# Swapping side chains on a minibinder for an archaeal Roadblock/LAMTOR2 protein

A lysine at the start of a helix, with a charged tip, a long hydrocarbon stem and an accessible backbone, is the most distinctive residue of this site. The target is a Roadblock/LAMTOR2 domain-containing protein from unclassified Candidatus Altiarchaeales, and the sequence may represent just one domain.

Target sequence: MKLGNARGMEEHEEEKAKKKAHISKKQSFENLLRNLEISVKGIRGLAIITKNGLPVAVKLPRDVDIETFSGMSAAMYGAAETTMMELRGGHMYWVYTETEDCTLVVIDAGPSALLVSLVRSGANIGLVLMRLKIAANEVKNLIG

Starting binder, 64 residues: MSDAQAKKFLREAKGLIKLVAMLLEDGDEVSDKMKEMAKEQEKRAEEIIKEYGGKPEIYKDFLS

A model of the two together, with the target as the first chain:
Amino acid sequence: MKLGNARGMEEHEEEKAKKKAHISKKQSFENLLRNLEISVKGIRGLAIITKNGLPVAVKLPRDVDIETFSGMSAAMYGAAETTMMELRGGHMYWVYTETEDCTLVVIDAGPSALLVSLVRSGANIGLVLMRLKIAANEVKNLIG
Amino acid sequence: MSDAQAKKFLREAKGLIKLVAMLLEDGDEVSDKMKEMAKEQEKRAEEIIKEYGGKPEIYKDFLS
């Protein structure tokens, strides 16, 4: 009386594999980033990161250090958020910094996440910000 | 730590813990750093809840 347990274990593993065949949360994040990059002109890079600066999903140029980008983006957001808390300025929507080459945008995407975008110079930043805000809300909803 | 800072930490800790749990449930890979951060934030959340025991408005949303 020993093969029933092994067969039961194998059926459990197959069930787990079938559940994994559904679109996972990480695949959903990756699809969201891909669709955003395709539909919004001027985006040079995208990431979903934790509030602590750890990457969740990235679509970044190959020469960008993912860990450094994620950590520094979260630090910039956190400093601005802390500042606005101290000033009682209400809910912070986003922070961004602009140079002559690009703009880095970091947007609140819920309690656990930030949406980050690197945007080329010359892009329609108003339209990009509108699309990024919609996408950040989608990230928030996916996490729930 | 101010009451506002404690509330913010607890909200974000709950969010990170939830994100990690959801990724693991789906069979997604989660970095060791992210798993460790979630554990650290859970531990710190417990300390904050103990410190704010008489002010449930600070931590009730974390427990819900």
């Amino acid at each position: 009386m020993k093969l029933g347990n092994a067969r039961g274990m194998e059926e459990h593993e197959e069930e787990k594999a079938k559940k994994k065949a559904h679109i996972s949360k990480k695949q959903s994040f990756e699809n969201l980033l891909r669709n955003l990059e395709i539909s919004v002109k001027g985006i040079r890079g995208l990431a979903i990161i934790t509030k602590n600066g750890l990457p969740v999903a990235v679509k970044l140029p190959r020469d960008v250090d993912i860990e450094t980008f994620s950590g520094m983006s979260a630090a910039m957001y956190g400093a601005a958020e802390t500042t606005m808390m101290e000033l009682r300025g209400g809910h912070m929507y986003w922070v961004y910094t602009e140079t002559e080459d690009c703009t880095l945008v970091v947007i609140d995407a819920g309690p656990s996440a930030l949406l980050v975008s690197l945007v080329r110079s010359g892009a329609n930043i108003g339209l990009v910000l509108m699309r990024l805000k919609i996408a950040a809300n989608e990230v928030k909803n996916l996490i729930g | 730590m101010s009451d506002a800072q404690a509330k913010k930490f607890l909200r974000e800790a709950k969010g990170l813990i939830k994100l990690v749990a959801m990724l693991l449930e789906d069979g997604d890979e989660v970095s060791d750093k992210m798993k460790e951060m979630a554990k650290e934030q859970e531990k710190r959340a417990e300390e904050i809840i103990k410190e704010y025991g008489g002010k449930p408005e600070i931590y009730k949303d974390f427990l819900s």

That lysine is the target's K25. The binder's first helix ran from the target's E81 and M85, past P111, F29 and I143, to K25. The following binder loop met the target's S24 and K26, and the second helix lay against its T50, N52 and L54.

Every structure and outcome here comes from computer prediction, and none from an assay. Each trial made swaps in the baseline, the best design up to then, and was compared with it.

## Trial 1: D26E

The binder's D26, late in the first helix, rested against the target's S24 and hydrogen-bonded to the K25 backbone. The D26E variant was predicted to keep about the same affinity, and the baseline stood. Glutamate retained the backbone bond and leaned on K25 instead, suggesting room for a longer acid.

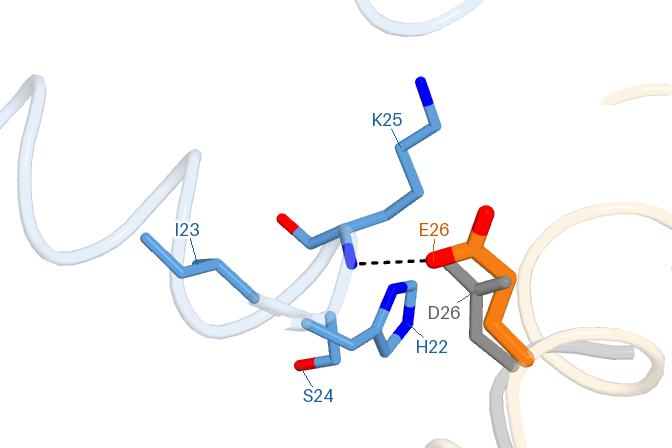
D26E near the target's H22, S24 and K25, with the old side chain gray, the new one orange and target residues blue. The close-ups each come from a single predicted structure, whose polar contacts are dashed; some don't hold up in repeat predictions, and the text doesn't count them.

## Trial 2: K8N, K18I, M22Q and M34Q

On the binder's first helix, K8 formed a salt bridge with the target's E81 and touched M85, K18 bonded to the G144 backbone, and M22 lay against K25 and I143. On the second, M34 covered the target's T50 and L54. The modelled hold of this variant was far weaker, and it was dropped. It could not be placed reliably on the target. Losing both lysines and making both methionines polar may have removed too much, but no single swap can be blamed.

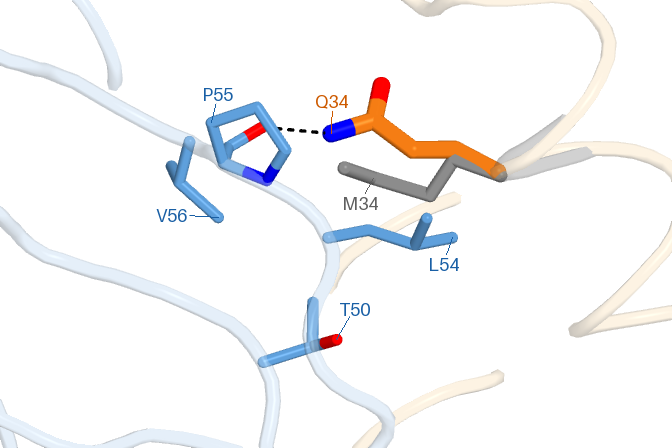
M34Q beside the target's T50, L54, P55 and V56.

## Trial 3: M37Y

The binder's M37, on the second helix, touched the target's N52. The thing to know about M37Y is that it strengthened the predicted interaction, becoming the new baseline. Tyrosine kept N52 and also reached L54. A broad ring with a polar tip plausibly suits a loop where an amide and a leucine sit close together.

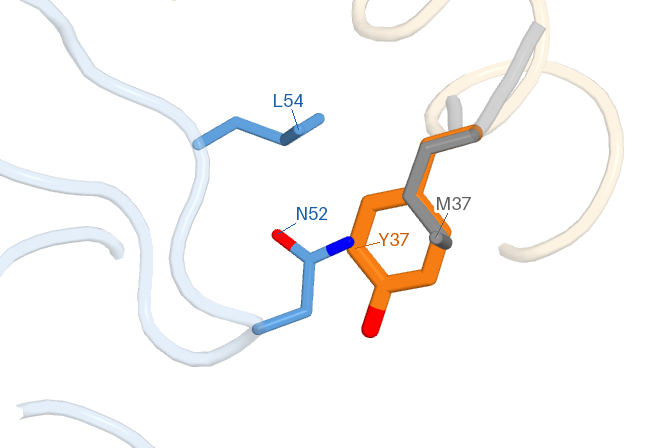
M37Y with the target's N52 and L54.

## Trial 4: E29D

The binder's loop residue E29 only grazed the target's K26. The E29D variant kept roughly the same computed affinity and was not adopted. Aspartate was equally peripheral, which probably explains the indifference, although the binder's neighboring D28 lost a bond to the K25 backbone.

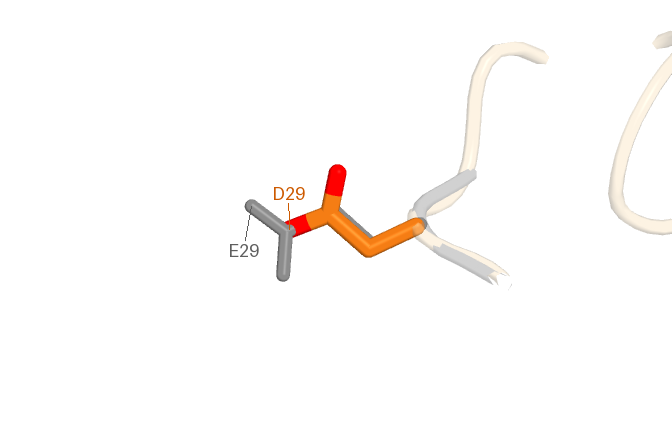
E29D, with no target residue close enough to draw.

## Trial 5: L16N

In this baseline, the binder's L16, midway along the first helix, just brushed the target's T50 and S112. With L16N, the predicted hold was weaker, and leucine stayed. Asparagine made the same faint contacts, but the binder's K18 came away from the target's I143 and G144, and its L19 from S112. The effect may have been indirect, through how this version of the helix sat.

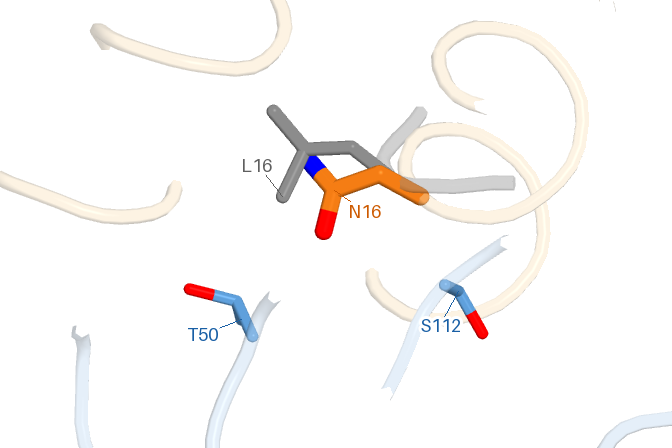
L16N near the target's T50 and S112.

## Trial 6: L16N, M22D, E29D and E46K

The binder's M22 lay against the target's K25 and I143. Its L16 and E29 had only glancing contacts, and E46, on the second helix, had no steady partner. Together these swaps strengthened the modelled interaction, and all were carried forward.

D22 gave up I143 but formed a salt bridge with K25, while N16 stayed marginal and D29 and K46 made no lasting contact. Elsewhere, the binder's E12 settled against the target's K51 and S112, and its K8 and R11 lost some packing. Since L16N alone had hurt and E29D had been neutral, the new charge pair is the likeliest explanation, though M22D was not isolated from E46K or the others.

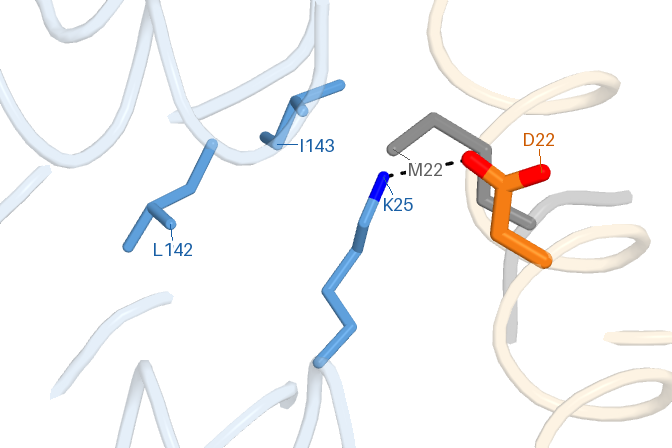
M22D with the target's K25, L142 and I143.

## Trial 7: K18F, L19M, D22I and K33S

The binder's K18 bonded to the target's I143 backbone, close to the like charge of K25. L19 nestled against the target's F29, V56 and I143, D22 paired with K25, and the binder's K33 lay on L54. This variant was predicted to lose a great deal of affinity and was discarded. No trustworthy arrangement emerged. Removing the salt bridge while reshaping the hydrophobic contact could account for that, but the effects cannot be separated.

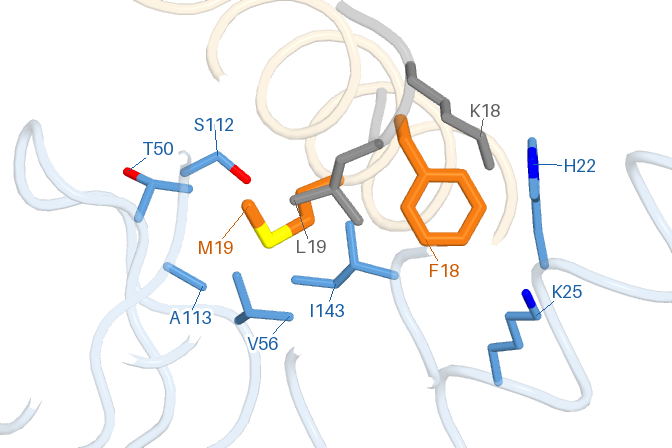
L19M and K18F among target residues including K25, V56, S112 and I143.

## Trial 8: D61E

The binder's D61, on the third helix, had no steady contact with the target. In the D61E variant the computed hold was essentially unchanged, as was the baseline. Glutamate found no partner either, as expected away from the interface, though the binder's R11 regained the target's P111.

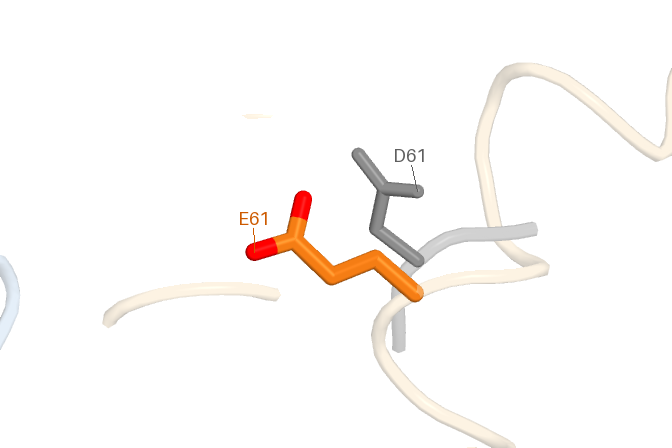
D61E, with no target residue within drawing range.

## Trial 9: F9E, M34L, E42K and D61E

Of these binder residues, only M34 consistently touched the target, at L54. The combination strengthened the predicted interaction and became the baseline. L34 still lay on L54, and the other new side chains stayed clear of the target. The binder's R11 returned to P111, while its E12 eased off K51. The contacts do not really explain the gain. Leucine is less flexible than methionine and might hold its place more readily, but that was not tested alone.

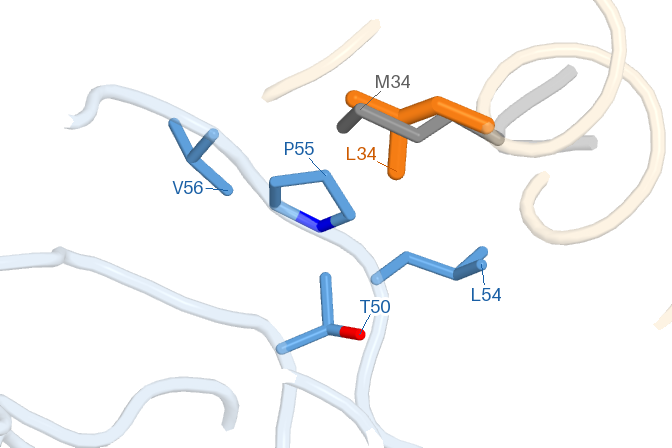
M34L beside the target's T50, L54, P55 and V56.

## Trial 10: L19Y

The binder's L19 occupied the hydrophobic patch formed by the target's F29, V56 and I143. The L19Y variant lost much of its predicted affinity, so leucine was kept. The complex could no longer be modelled with confidence. Tyrosine is probably too bulky here, and its hydroxyl would find little to bond with among those side chains.

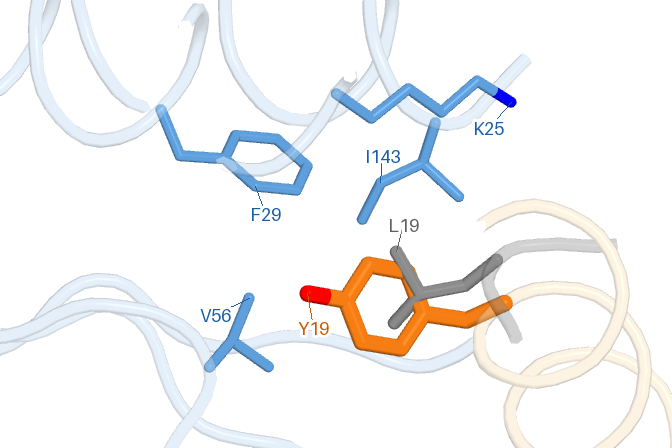
L19Y with the target's K25, F29, V56 and I143.

## Trial 11: D28E

From the binder's loop, D28 hydrogen-bonded to the target's S24 and the K26 backbone while resting against K26. With D28E, the modelled hold was weaker, and the swap was set aside. Glutamate kept the S24 bond and the packing but lost the backbone bond. The charge was the same, so the extra methylene presumably spoiled the geometry.

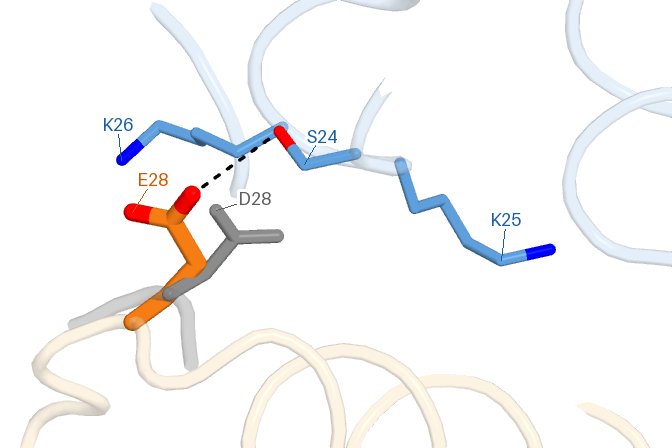
D28E at the target's S24, K25 and K26.

## Trial 12: D28A, K35V, Y37A and F62Y

The binder's D28 bonded to the target's S24 and K26, and its Y37 covered N52 and L54. K35 and F62 had no regular target partners. These swaps greatly weakened the computed interaction, and none was retained. Both alanines merely skimmed the target, V35 and Y62 stayed clear, and the binder's R11 and E12 left P111. Trimming two contact side chains is the likely cause, in unknown shares.

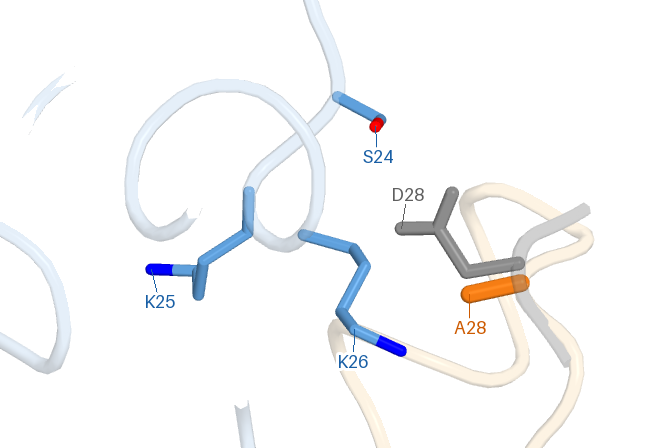
D28A at the target's S24, K25 and K26.

## Trial 13: K8R, G15K, L19I and D22G

Along the binder's first helix, K8 paired with the target's E81, G15 passed lightly by S112 and I143, L19 filled the hydrophobic patch, and D22 paired with K25. The variant lost heavily in predicted affinity, leaving the baseline in place. Its position on the target was too uncertain to read contacts from. Lysine may crowd the space glycine left, isoleucine branches differently from leucine, and G22 both removes the salt bridge and tends to loosen a helix. Any could have contributed.

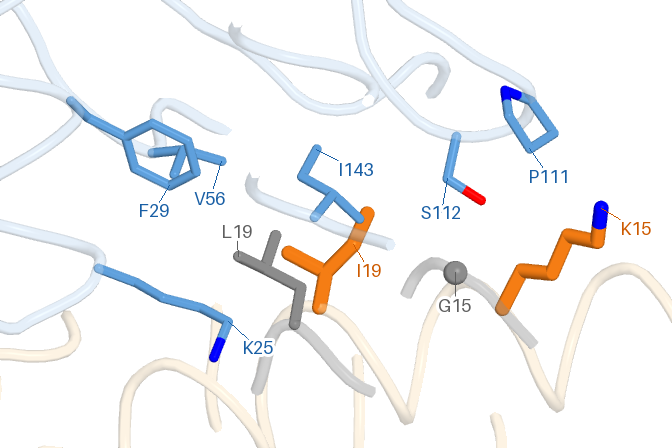
L19I and G15K near the target's F29, V56, P111, S112 and I143.

## Trial 14: R11K, E12Q, L34F and L63F

The binder's R11 and E12 lay against the target's P111, with E12 also on S112. Its L34 touched L54, and L63 was away from the interface. The predicted hold of this variant was weaker, and it was not kept.

K11 and Q12 preserved the old contacts, Q12 added K51, F34 spread onto T50 and V56, and F63 remained clear. However, the binder's D28 lost its bond to the K26 backbone and its K18 slipped off G144. Perhaps the larger ring nudged the binder out of position, though the other swaps cannot be excluded.

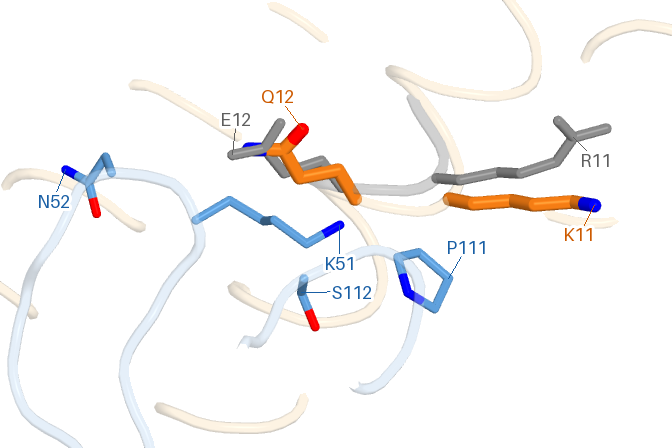
E12Q and R11K with the target's K51, N52, P111 and S112.

## Trial 15: D26L

By now the binder's D26 hydrogen-bonded to the target's H22 as well as the K25 backbone, and it still touched S24. D26L sharply weakened the modelled interaction, so aspartate stayed. Leucine lay against S24 and K25 but could make neither bond. Given that glutamate had been tolerated, the position seems to need a hydrogen-bond acceptor, probably an acidic one, more than an exact length.

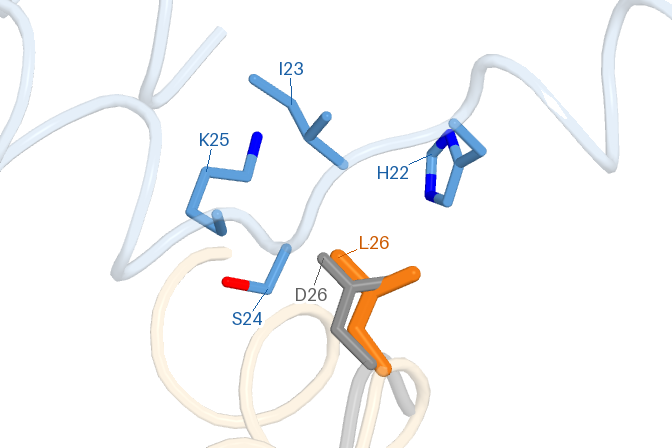
D26L near the target's H22, S24 and K25.

## Trial 16: D28R

Here again, the binder's D28 was bonded to the target's S24 and K26 backbone. The D28R variant was predicted to lose a great deal of affinity and was dropped. Arginine made no lasting contact. It cannot accept the bonds aspartate did, and the target's K25 and K26 probably repel it.

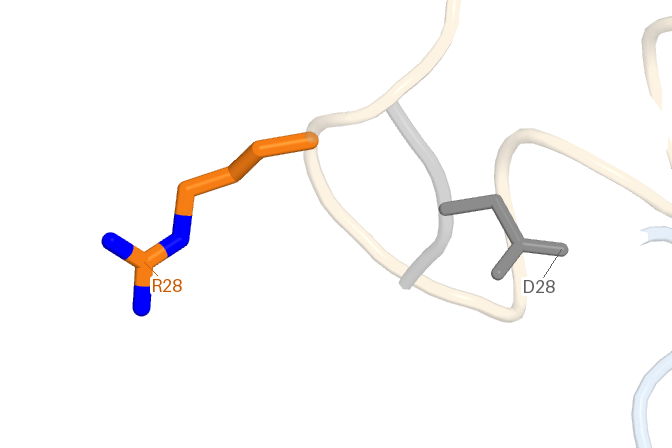
D28R, with the old binder laid onto the new pose and no target residue near enough to draw.

## Trial 17: N16A, D22M, D28S and Y37M

The binder's N16 skimmed the target's T50 and S112, D22 paired with K25, D28 bonded to S24 and K26, and Y37 covered N52 and L54. In this variant the computed hold was weaker, and the baseline remained.

The binder shifted on the target. A16 met T50, M22 touched K25 and I143 without a salt bridge, and M37 moved to L54 and P55. S28 kept the K26 backbone bond but lost S24. The binder's E12 also moved close to the like charge of the target's E81. Lost polar contacts and that repulsion may have outweighed the new packing.

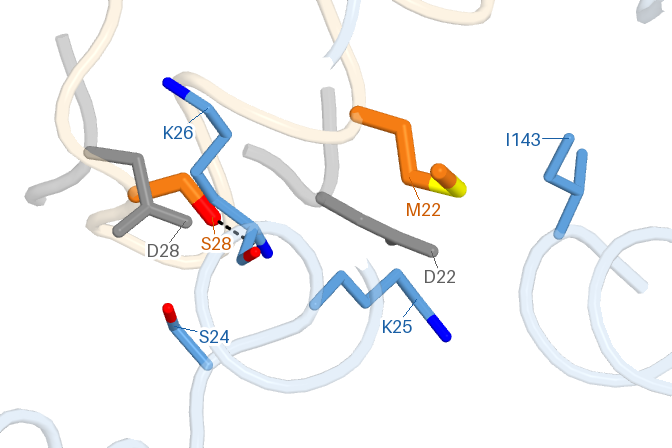
D28S and D22M with the target's S24, K25, K26 and I143.

## Trial 18: K8L, K18Y, L34N and Y37N

The binder's K8 paired with the target's E81, and its K18 bonded to the I143 backbone and touched G144. Its L34 and Y37 shared the target's L54, with Y37 also on N52. These swaps greatly weakened the predicted interaction and were discarded. No dependable complex was obtained. Asparagines would cover L54 poorly and leucine cannot pair with E81, but the individual costs are unknown.

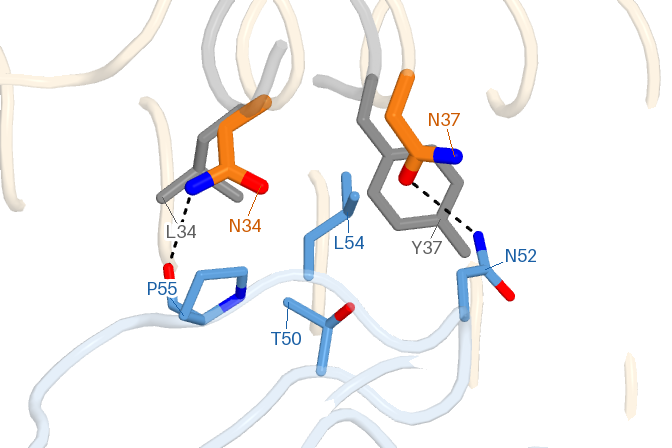
L34N and Y37N near the target's T50, N52, L54 and P55.

## The final design

The best design overall came from trial 9 and carried F9E, L16N, M22D, E29D, M34L, M37Y, E42K, E46K and D61E. Its interface was modelled with confidence, and its predicted binding was far stronger than the starting binder's.

Final sequence: MSDAQAKKELREAKGNIKLVADLLEDGDDVSDKLKEYAKEQKKRAKEIIKEYGGKPEIYKEFLS

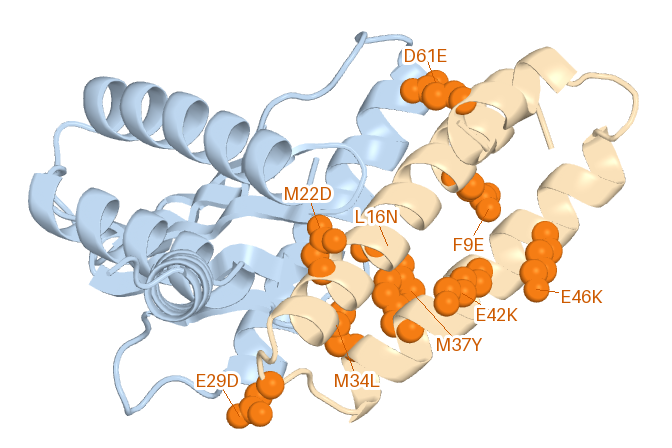
The final complex, with the target pale blue, the binder pale orange and side chains that differ from the start as orange spheres.

## What this target wants

The predictions favor acidic side chains facing the target's S24, K25 and K26. Binder position 28 did best with aspartate, which bonds to both serine and backbone. Position 26 accepted aspartate or glutamate. Aspartate at 22 pairs with K25, though its support comes only from combined swaps.

They also favor leucine at binder position 19 against the target's F29, V56 and I143, and tyrosine at 37 across N52 and L54. Leucine or methionine at 34 helps cover L54. The binder's K8, R11, E12, K18, L23 and K33 complete the interface, but none was tested alone.

The clearest things to avoid, by these predictions, are leucine at binder position 26, a longer or positive side chain at 28, and tyrosine at 19. Conservative swaps at the peripheral positions 29 and 61 made little difference, whereas every variant that cost D26 or D28 its bond to the target's backbone at K25 or K26, respectively, was predicted to bind less well.